# Antibody Fv variants against a SpoVG family septation protein

Target, a SpoVG family septation protein from the Nitrospinae/Tectomicrobia group: MSSLQITDVKVYPFDTTGAGGKIKAFAEVVFNDALLIKGLKVVQGTGGGLFVSFPTQRSREGHFHELVVPLDNSIREMIRKKVIEEYKKLE

Starting Fv, numbered sequentially along each chain: VH: QVQLVQSGAEVKKPGSSVKVSCKASGGTSDLSSISWVRQAPGQGLEWMGRIFPEYGITNYAQKFQGRVTITADKSTSTAYMELSSLRSEDTAVYYCARADLIEDVYQIVIVYWGQGTLVTVSS VL: DIQMTQSPSSVSASVGDRVTITCRASQGIDDVLAWYQQTPGKAPKLLIYAADRLESGVPSRFSGSGSGTDFTLTISSLQPEDFATYYCQQLYKTPYTFGPGTKVDIK

Predicted complex (target, then binder):
Amino acid sequence: MSSLQITDVKVYPFDTTGAGGKIKAFAEVVFNDALLIKGLKVVQGTGGGLFVSFPTQRSREGHFHELVVPLDNSIREMIRKKVIEEYKKLE
Amino acid sequence: QVQLVQSGAEVKKPGSSVKVSCKASGGTSDLSSISWVRQAPGQGLEWMGRIFPEYGITNYAQKFQGRVTITADKSTSTAYMELSSLRSEDTAVYYCARADLIEDVYQIVIVYWGQGTLVTVSS
Amino acid sequence: DIQMTQSPSSVSASVGDRVTITCRASQGIDDVLAWYQQTPGKAPKLLIYAADRLESGVPSRFSGSGSGTDFTLTISSLQPEDFATYYCQQLYKTPYTFGPGTKVDIK
């Protein structure tokens, strides 16, 4: 069985402030033409770099928990690179 | 604020098993994981495997596959590493180490280390 | 598996010296690299994560750089407490392999 691969990315630019004005876009990715993940965000870090945050849900204690959890940094990097690549095409 | 406290030193015979514990205190998250890293006397650091306690998901280095079992008990915030079929070359200090997701870079990073547990295997 | 190497294996230096340690990965790991300090008898301590980010509480004389396969840890002005062994570790893909270490000794 093949490894996890991103086969489509959609990026939706966002021009309002959120999380301190650092959210630049929302994004969705499709893995292996079979699994659609929604609710990703393009986020600008304090050093000006762009990162991807994953969809979250609020716990009863008020903490946010990721609903999609890449357990390995290679997967986090694959998603970040692909989403940021598409985001930059819209600039 | 996060502290990892490991069980005490052990002396074992070849062919036996050892189970080392690692109790975490301080905050936790779903994305926290516990790695086990060993260091033979005078040698470098060797990663053995990890567990995500919230999910029970494990990964082991190939070298230890079949001999190591990593488990966690969420109710006591304790992770365990059991190494079977011990040999003299398994004499080492065994560390537990906690990784968290660091949102500054959105990477999983090992930040906190236990004090280490010396396991001596002698005939 | 991703192999990690370090150079030099040891260095003799004086207080105040600039020390440079290199780490190389056998394949690309982006910036997913950490540096640790270990003094004898103690657990490793995180110095640098994501190749160039200084961990909280670590003195600013420590810095890291690199991306892809080649990485550097620099101590700009060596202090007495910096005589230790330094390890790099890739956290890109399991198994999360360490470099063999670089021992920094007093001259």
């Amino acid at each position: 069985m093949s490894s996890l691969q991103i086969t489509d990315v959609k990026v939706y630019p966002f021009d309002t402030t959120g999380a301190g004005g650092k959210i630049k876009a929302f994004a969705e990715v499709v893995f292996n033409d079979a699994l659609l993940i929604k609710g990703l965000k393009v986020v600008q870090g304090t050093g000006g770099g762009l990162f991807v945050s994953f969809p979250t849900q609020r716990s009863r204690e008020g903490h946010f928990h990721e609903l999609v959890v890449p357990l390995d940094n290679s997967i986090r990097e694959m998603i970040r690179k692909k989403v940021i690549e598409e985001y930059k095409k819209l600039e | 604020q996060v502290q990892l406290v490991q069980s005490g030193a052990e002396v074992k015979k070849p062919g036996s098993s050892v189970k080392v514990s690692c109790k975490a205190s301080g905050g936790t998250s779903d994305l926290s994981s516990i790695s086990w890293v060993r260091q033979a006397p005078g040698q470098g650091l060797e990663w053995m495997g990890r567990i995500f306690p919230e999910y029970g998901i494990t990964n082991y280095a190939q070298k230890f596959q079949g001999r190591v079992t990593i488990t966690a008990d969420k109710s006591t915030s304790t992770a365990y590493m059991e190494l079977s079929s011990l040999r003299s070359e398994d004499t080492a200090v065994y560390y537990c180490a906690r990784a968290d997701l660091i949102e500054d870079v959105y990477q999983i990073v090992i930040v906190y280390w236990g004090q280490g547990t010396l396991v001596t295997v002698s005939s | 598996d991703i192999q990690m190497t370090q150079s030099p294996s040891s260095v003799s230096a004086s207080v105040g010296d600039r020390v440079t340690i290199t780490c190389r990965a056998s394949q690309g790991i982006d910036d997913v690299l950490a540096w640790y300090q270990q003094t004898p008898g103690k657990a490793p301590k995180l110095l640098i994560y994501a190749a160039d980010r200084l961990e909280s509480g670590v003195p600013s004389r420590f810095s890291g750089s690199g991306s892809g396969t080649d990485f550097t840890l620099t101590i700009s002005s060596l202090q007495p407490e910096d005589f230790a062994t330094y390890y790099c570790q890739q956290l890109y893909k399991t198994p999360y392999t360490f470099g063999p270490g670089t021992k920094v000794d007093i001259k």

All structures and effects described here are computed predictions that have not been verified by experiment.

## VH D30N and VL Y92R

With VH D30N and VL Y92R, the variant comes out far behind the starting template in the prediction. In CDR-H1, Asn30 loses the hydrogen bond that Asp30 makes to target His65. In CDR-L3, Arg92 keeps the backbone hydrogen bond and packing with target Ser74, but gives up the tyrosine's contact with Glu77. A flexible, charged side chain may cover this helical surface less well than a ring.

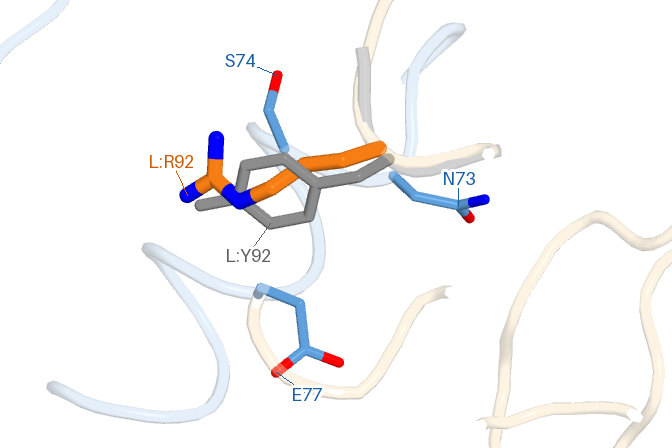
VL Y92R near target Asn73, Ser74 and Glu77, with the old side chain in gray, the new one in orange and target residues in blue. Each close-up shows one of several predicted models, with close polar atoms joined by dashes; the text goes by what most predictions agree on, which may be fewer bonds.

## VH Y106D, VL L91H and VL K93Y

Combining VH Y106D with VL L91H and K93Y greatly reduces predicted binding. In CDR-H3, Asp106 trades packing against the target's strand residues Phe51 and Ser53 for a salt bridge to Arg76. VL His91 adds a hydrogen bond to target Asn73, while position 93 stays peripheral. Elsewhere, VH Arg50 and VL Tyr96 lose their hydrogen bonds to target Leu71 and Asp72, respectively, and VH Leu101 leaves Arg76. The new polar contacts apparently cannot offset this wider disruption.

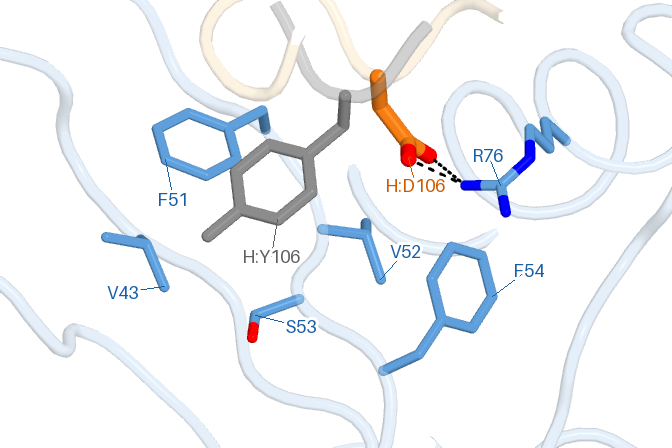
VH Y106D with target Phe51, Ser53 and Arg76.

## VH L31H and VL Y92P

The pair VH L31H and VL Y92P is strongly disfavored by the calculation. No reliable bound arrangement emerges, so new contacts cannot be described. In the template, VH Leu31 rests against target Glu66 and Val69, and VL Tyr92 forms a backbone hydrogen bond with Ser74. Proline lacks an amide hydrogen and restricts the backbone, which could disturb CDR-L3, although the histidine may also contribute.

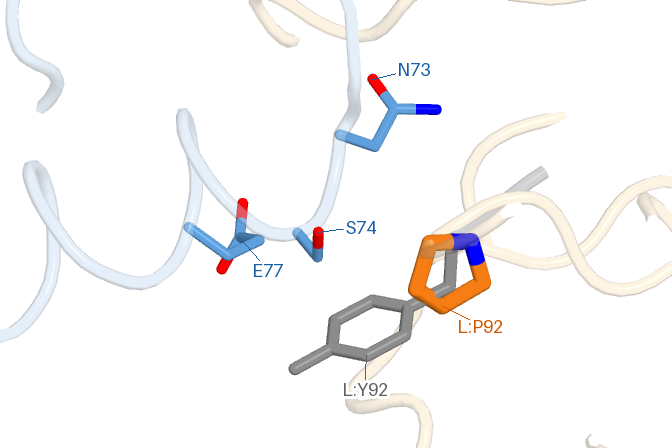
VL Y92P with target Asn73, Ser74 and Glu77.

## VH Q107L, VL Y92F and VL T94S

A variant carrying VH Q107L, VL Y92F and VL T94S is predicted to bind better. Where VH Gln107 only grazes target Asn73 and Glu77, leucine packs against both, plausibly supplying useful nonpolar cover for the helix. VL Phe92 preserves the tyrosine's contacts with Ser74 and Glu77, and VL Ser94 remains at the fringe of Asp72. VL Asp30 gains packing on target Lys81 as VH Leu101 loosens from Arg76. The individual contributions are unresolved, and all three changes enter the template.

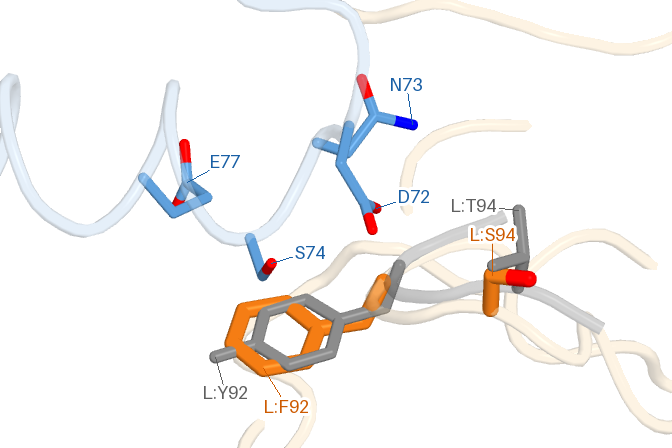
VL Y92F and T94S with target Asp72, Asn73, Ser74 and Glu77.

## VH Y55V and VL Y96F

Together, VH Y55V and VL Y96F leave predicted binding essentially unchanged. In CDR-H2, Tyr55 only brushes target Val69, and valine makes no persistent contact. Removing the hydroxyl of VL Tyr96 eliminates its hydrogen bond to target Asp72, which appears dispensable in this setting. The template is retained.

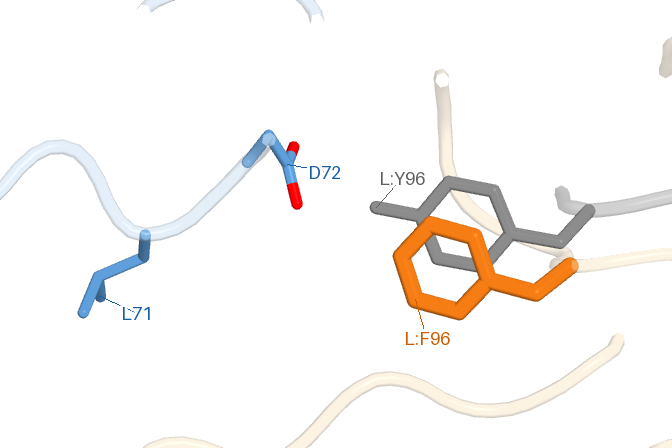
VL Y96F beside target Leu71 and Asp72.

## VH L101A, VH Y106I and VH L107F

The CDR-H3 changes L101A, Y106I and L107F are predicted to be highly deleterious. Ala101 gives up an already marginal contact, Ile106 keeps target Phe51 but loses Ser53, and Phe107 occupies the leucine's place on Asn73 and Glu77. VH Leu31 gains contact with target Arg76, but VH Ile108 no longer packs on Leu71, nor VL Phe92 on Glu77. Reshaping the loop may therefore unsettle neighboring contacts.

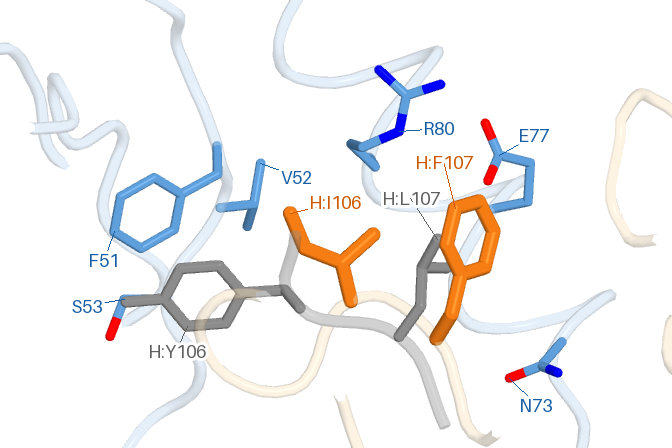
VH Y106I and L107F with target Phe51, Ser53, Asn73 and Glu77.

## VH D30V and VH Y106Q

For VH D30V with VH Y106Q, the predicted effect is neutral, and the template stands. VH Asp30 makes only glancing contact with target His65 in this template, as does valine. Gln106 loses Ser53 but still lies against Phe51. An aromatic ring thus seems unnecessary at VH 106, where glutamine's methylene groups may provide enough packing.

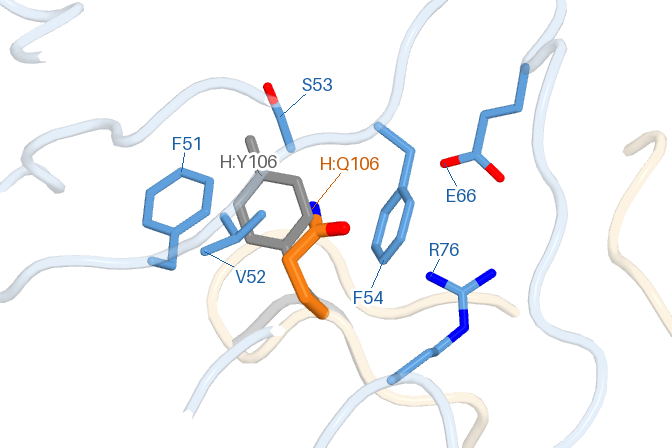
VH Y106Q with target Phe51, Ser53 and neighboring residues.

## VH F52L and VH L101Y

Introducing VH F52L and VH L101Y reduces predicted binding. Tyr101 packs against target Arg76, which leucine scarcely reaches, and VH Tyr106 gains contact with Val52. In CDR-H2, Leu52 still meets target Leu71, but VH Ile108 ceases to. The smaller side chain at VH 52 may leave the hydrophobic cluster around Leu71 less complete.

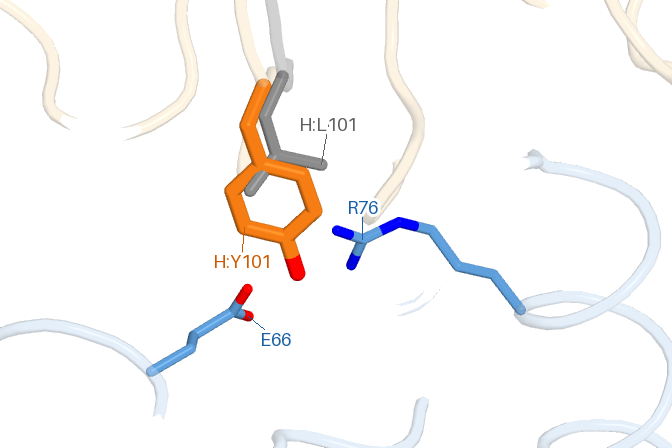
VH L101Y with target Glu66 and Arg76.

## VH F52I, VH Y106G and VL F92Y

The variant with VH F52I, VH Y106G and VL F92Y is predicted to bind worse than the template. Ile52 hardly reaches target Leu71, and VH Ile108 again loses its packing there, although VH Tyr55 settles against Val69. Gly106 has no side chain to cover Phe51 and Ser53. The restored VL Tyr92 holds Ser74, but both it and VL Asp30 lose packing on Glu77. With packing thinned in several places, no single cause can be assigned.

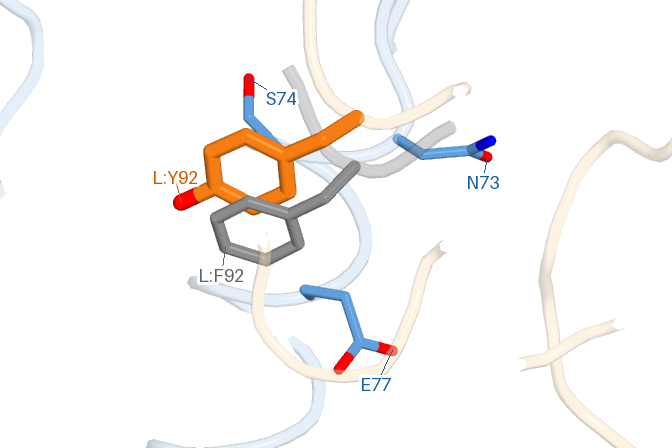
VL F92Y with target Asn73, Ser74 and Glu77.

## VH F52L and VL K93G

When VH F52L is paired with VL K93G, the variant comes out behind in the prediction. VL Lys93 only skirts target Asp72 and Ser74, so glycine removes little direct contact, though it may loosen the loop. VH Leu101 regains Arg76, but VH Leu52 and Ile108 both lose their packing on target Leu71. The recurring pattern suggests that the Phe52 ring helps organize this cluster.

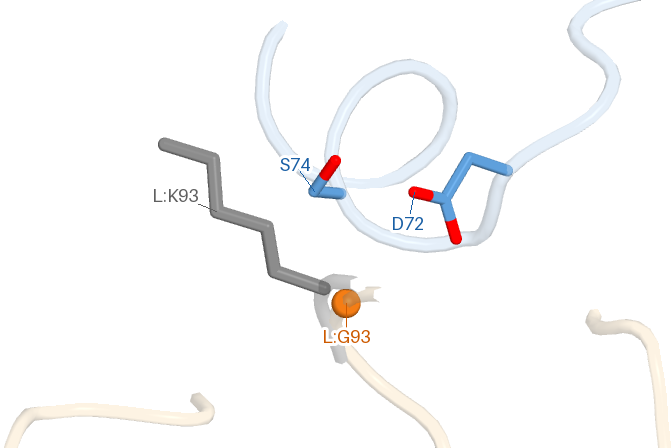
VL K93G near target Asp72 and Ser74.

## VL D30F and VL L91M

The calculation strongly disfavors VL D30F combined with VL L91M. In CDR-L1, Phe30 keeps the packing against target Glu77 and Lys81 and removes a negative charge close to Glu77, but it cannot form the aspartate's salt bridge to Lys81. Met91 retains the backbone hydrogen bond to Asn73. The lost salt bridge is the visible difference, although an effect of methionine cannot be excluded.

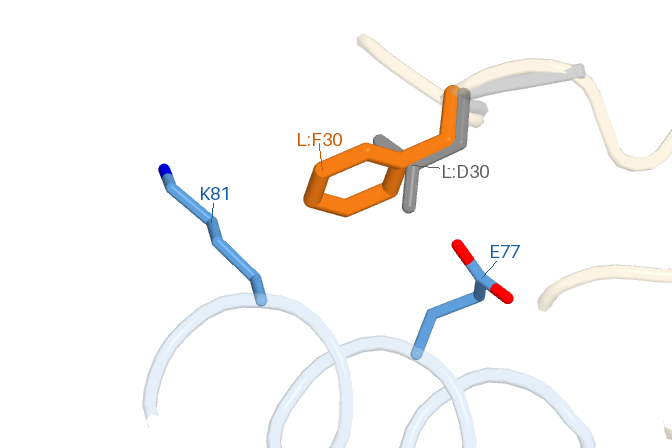
VL D30F with target Glu77 and Lys81.

## VH L101S, VH I108T and VL F92N

With VH L101S, VH I108T and VL F92N, predicted binding falls sharply. The model finds no dependable placement of the Fv on the target. Each change replaces a hydrophobic side chain with a smaller polar one. VH Leu101 is peripheral, but in the template VH Ile108 packs on target Leu71 and VL Phe92 on Ser74 and Glu77, and both make backbone hydrogen bonds to the helix. Weakening these central positions together probably undermines the interface.

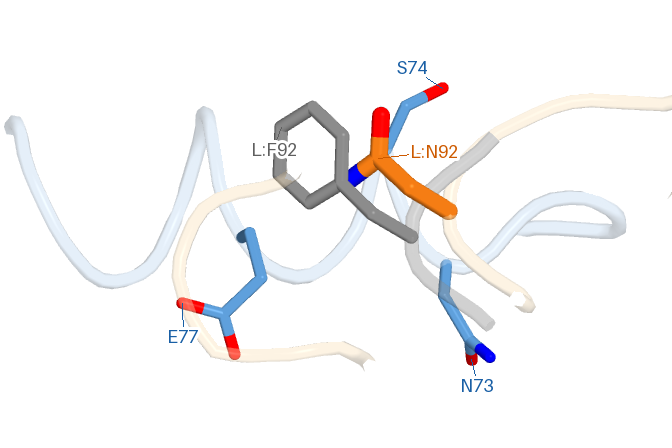
VL F92N with target Asn73, Ser74 and Glu77.

## VH D104R, VL D30R and VL S94N

The set VH D104R, VL D30R and VL S94N is predicted to bind much worse. VH 104 stays at the edge of target Phe51, and VL Asn94 gains a hydrogen bond to Asp72. VL Arg30 forms a salt bridge with Glu77, but it forfeits the one to Lys81 and puts positive charge beside Arg80 and Lys81. These basic target residues may matter more than Glu77 in setting the preferred charge here.

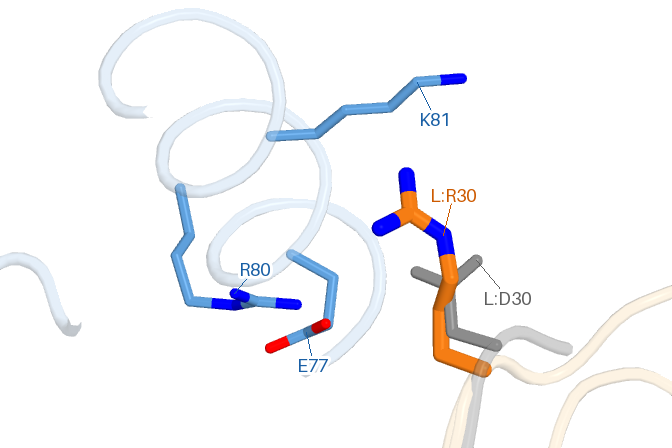
VL D30R with target Glu77, Arg80 and Lys81.

## VH F52L and VH Y106T

VH F52L together with VH Y106T is predicted to be deleterious. Thr106 leaves target Phe51 and Ser53, instead hydrogen bonding to the Val52 backbone and packing on Arg80. VH Tyr55 gains Val69, and VH Ile108 shifts from Leu71 to Arg76. Meanwhile, VH Leu52 makes little contact with Leu71, and VL Phe92 loses Glu77. The added contacts again seem a poor exchange for enclosing Leu71.

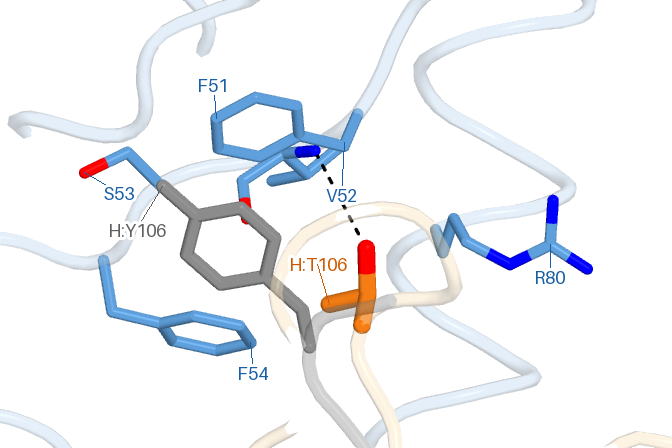
VH Y106T with target Phe51, Val52, Ser53 and Arg80.

## VH L31S and VL L91E

The combination of VH L31S and VL L91E comes out ahead in the prediction. Ser31 gives up the leucine's packing on target Glu66 and Val69, and Glu91 keeps the backbone hydrogen bond to Asn73. VH Val105 now packs against target Phe51, perhaps reflecting a slightly different seating of the Fv. The contacts do not otherwise explain the gain or show which change produces it. Both are carried into the template.

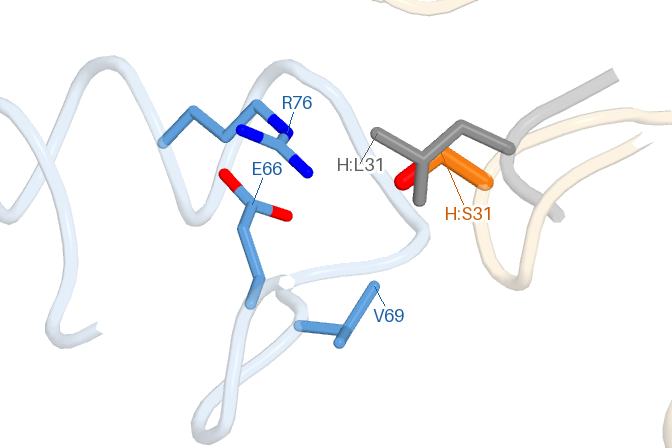
VH L31S with target Glu66, Val69 and Arg76.

## VL D30E and VL Y96F

Relative to the updated template, VL D30E with VL Y96F reduces predicted binding. The longer Glu30 preserves the salt bridge to target Lys81 but loses packing against it. In this template, VL Tyr96 both hydrogen bonds to and packs on target Asp72, whereas phenylalanine makes no lasting contact. Because Y96F appears in an earlier neutral variant, the cost may arise from Glu30 or from a greater reliance on Tyr96 in this background.

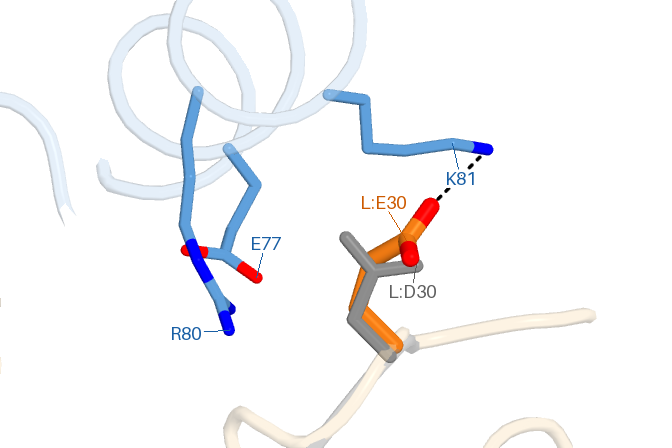
VL D30E with target Glu77, Arg80 and Lys81.

## What the predictions favor

The best design overall carries VH L31S and Q107L with VL L91E, Y92F and T94S. It is predicted to bind better than the starting Fv, and its interface is modelled with confidence.

Its sequence is: VH: QVQLVQSGAEVKKPGSSVKVSCKASGGTSDSSSISWVRQAPGQGLEWMGRIFPEYGITNYAQKFQGRVTITADKSTSTAYMELSSLRSEDTAVYYCARADLIEDVYLIVIVYWGQGTLVTVSS VL: DIQMTQSPSSVSASVGDRVTITCRASQGIDDVLAWYQQTPGKAPKLLIYAADRLESGVPSRFSGSGSGTDFTLTISSLQPEDFATYYCQQEFKSPYTFGPGTKVDIK

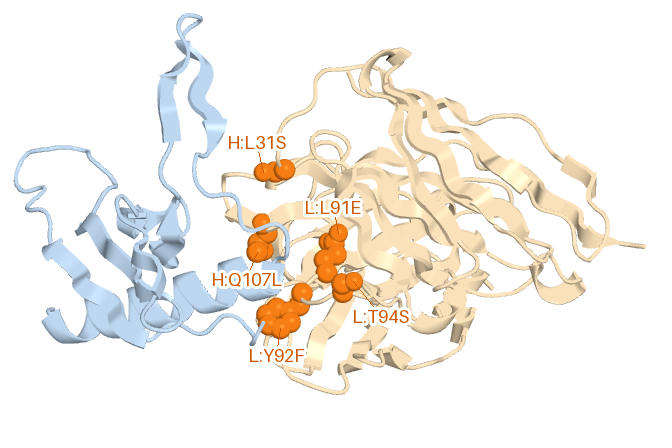
The whole final complex, with the target in pale blue, the Fv in pale orange and side chains that differ from the start as orange spheres.

The predictions favor a hydrophobic enclosure for target Leu71, formed by VH Phe52, Ile57 and Ile108, with VH Arg50 hydrogen bonding to its backbone. Every variant with leucine or isoleucine at VH 52 is disfavored, though each also carries other changes.

Along the target helix, backbone hydrogen bonds from VH 108 and VL 91 to Asn73, and from VL 92 to Ser74, accompany nonpolar packing by VH Leu107, VL Val32 and an aromatic ring at VL 92. Aspartate is the preferred residue at VL 30, where it pairs with Lys81, and VL Tyr96 is worth keeping against Asp72. VH Val105 and Tyr106 cover target Phe51, although glutamine appears tolerated at 106. The best design has serine at VH 31 and glutamate at VL 91, a benefit seen only for the pair.

The calculation disfavors combinations that put arginine, proline or asparagine at VL 92, remove or reverse the charge at VL 30, or gain new polar contacts at the expense of those around Leu71.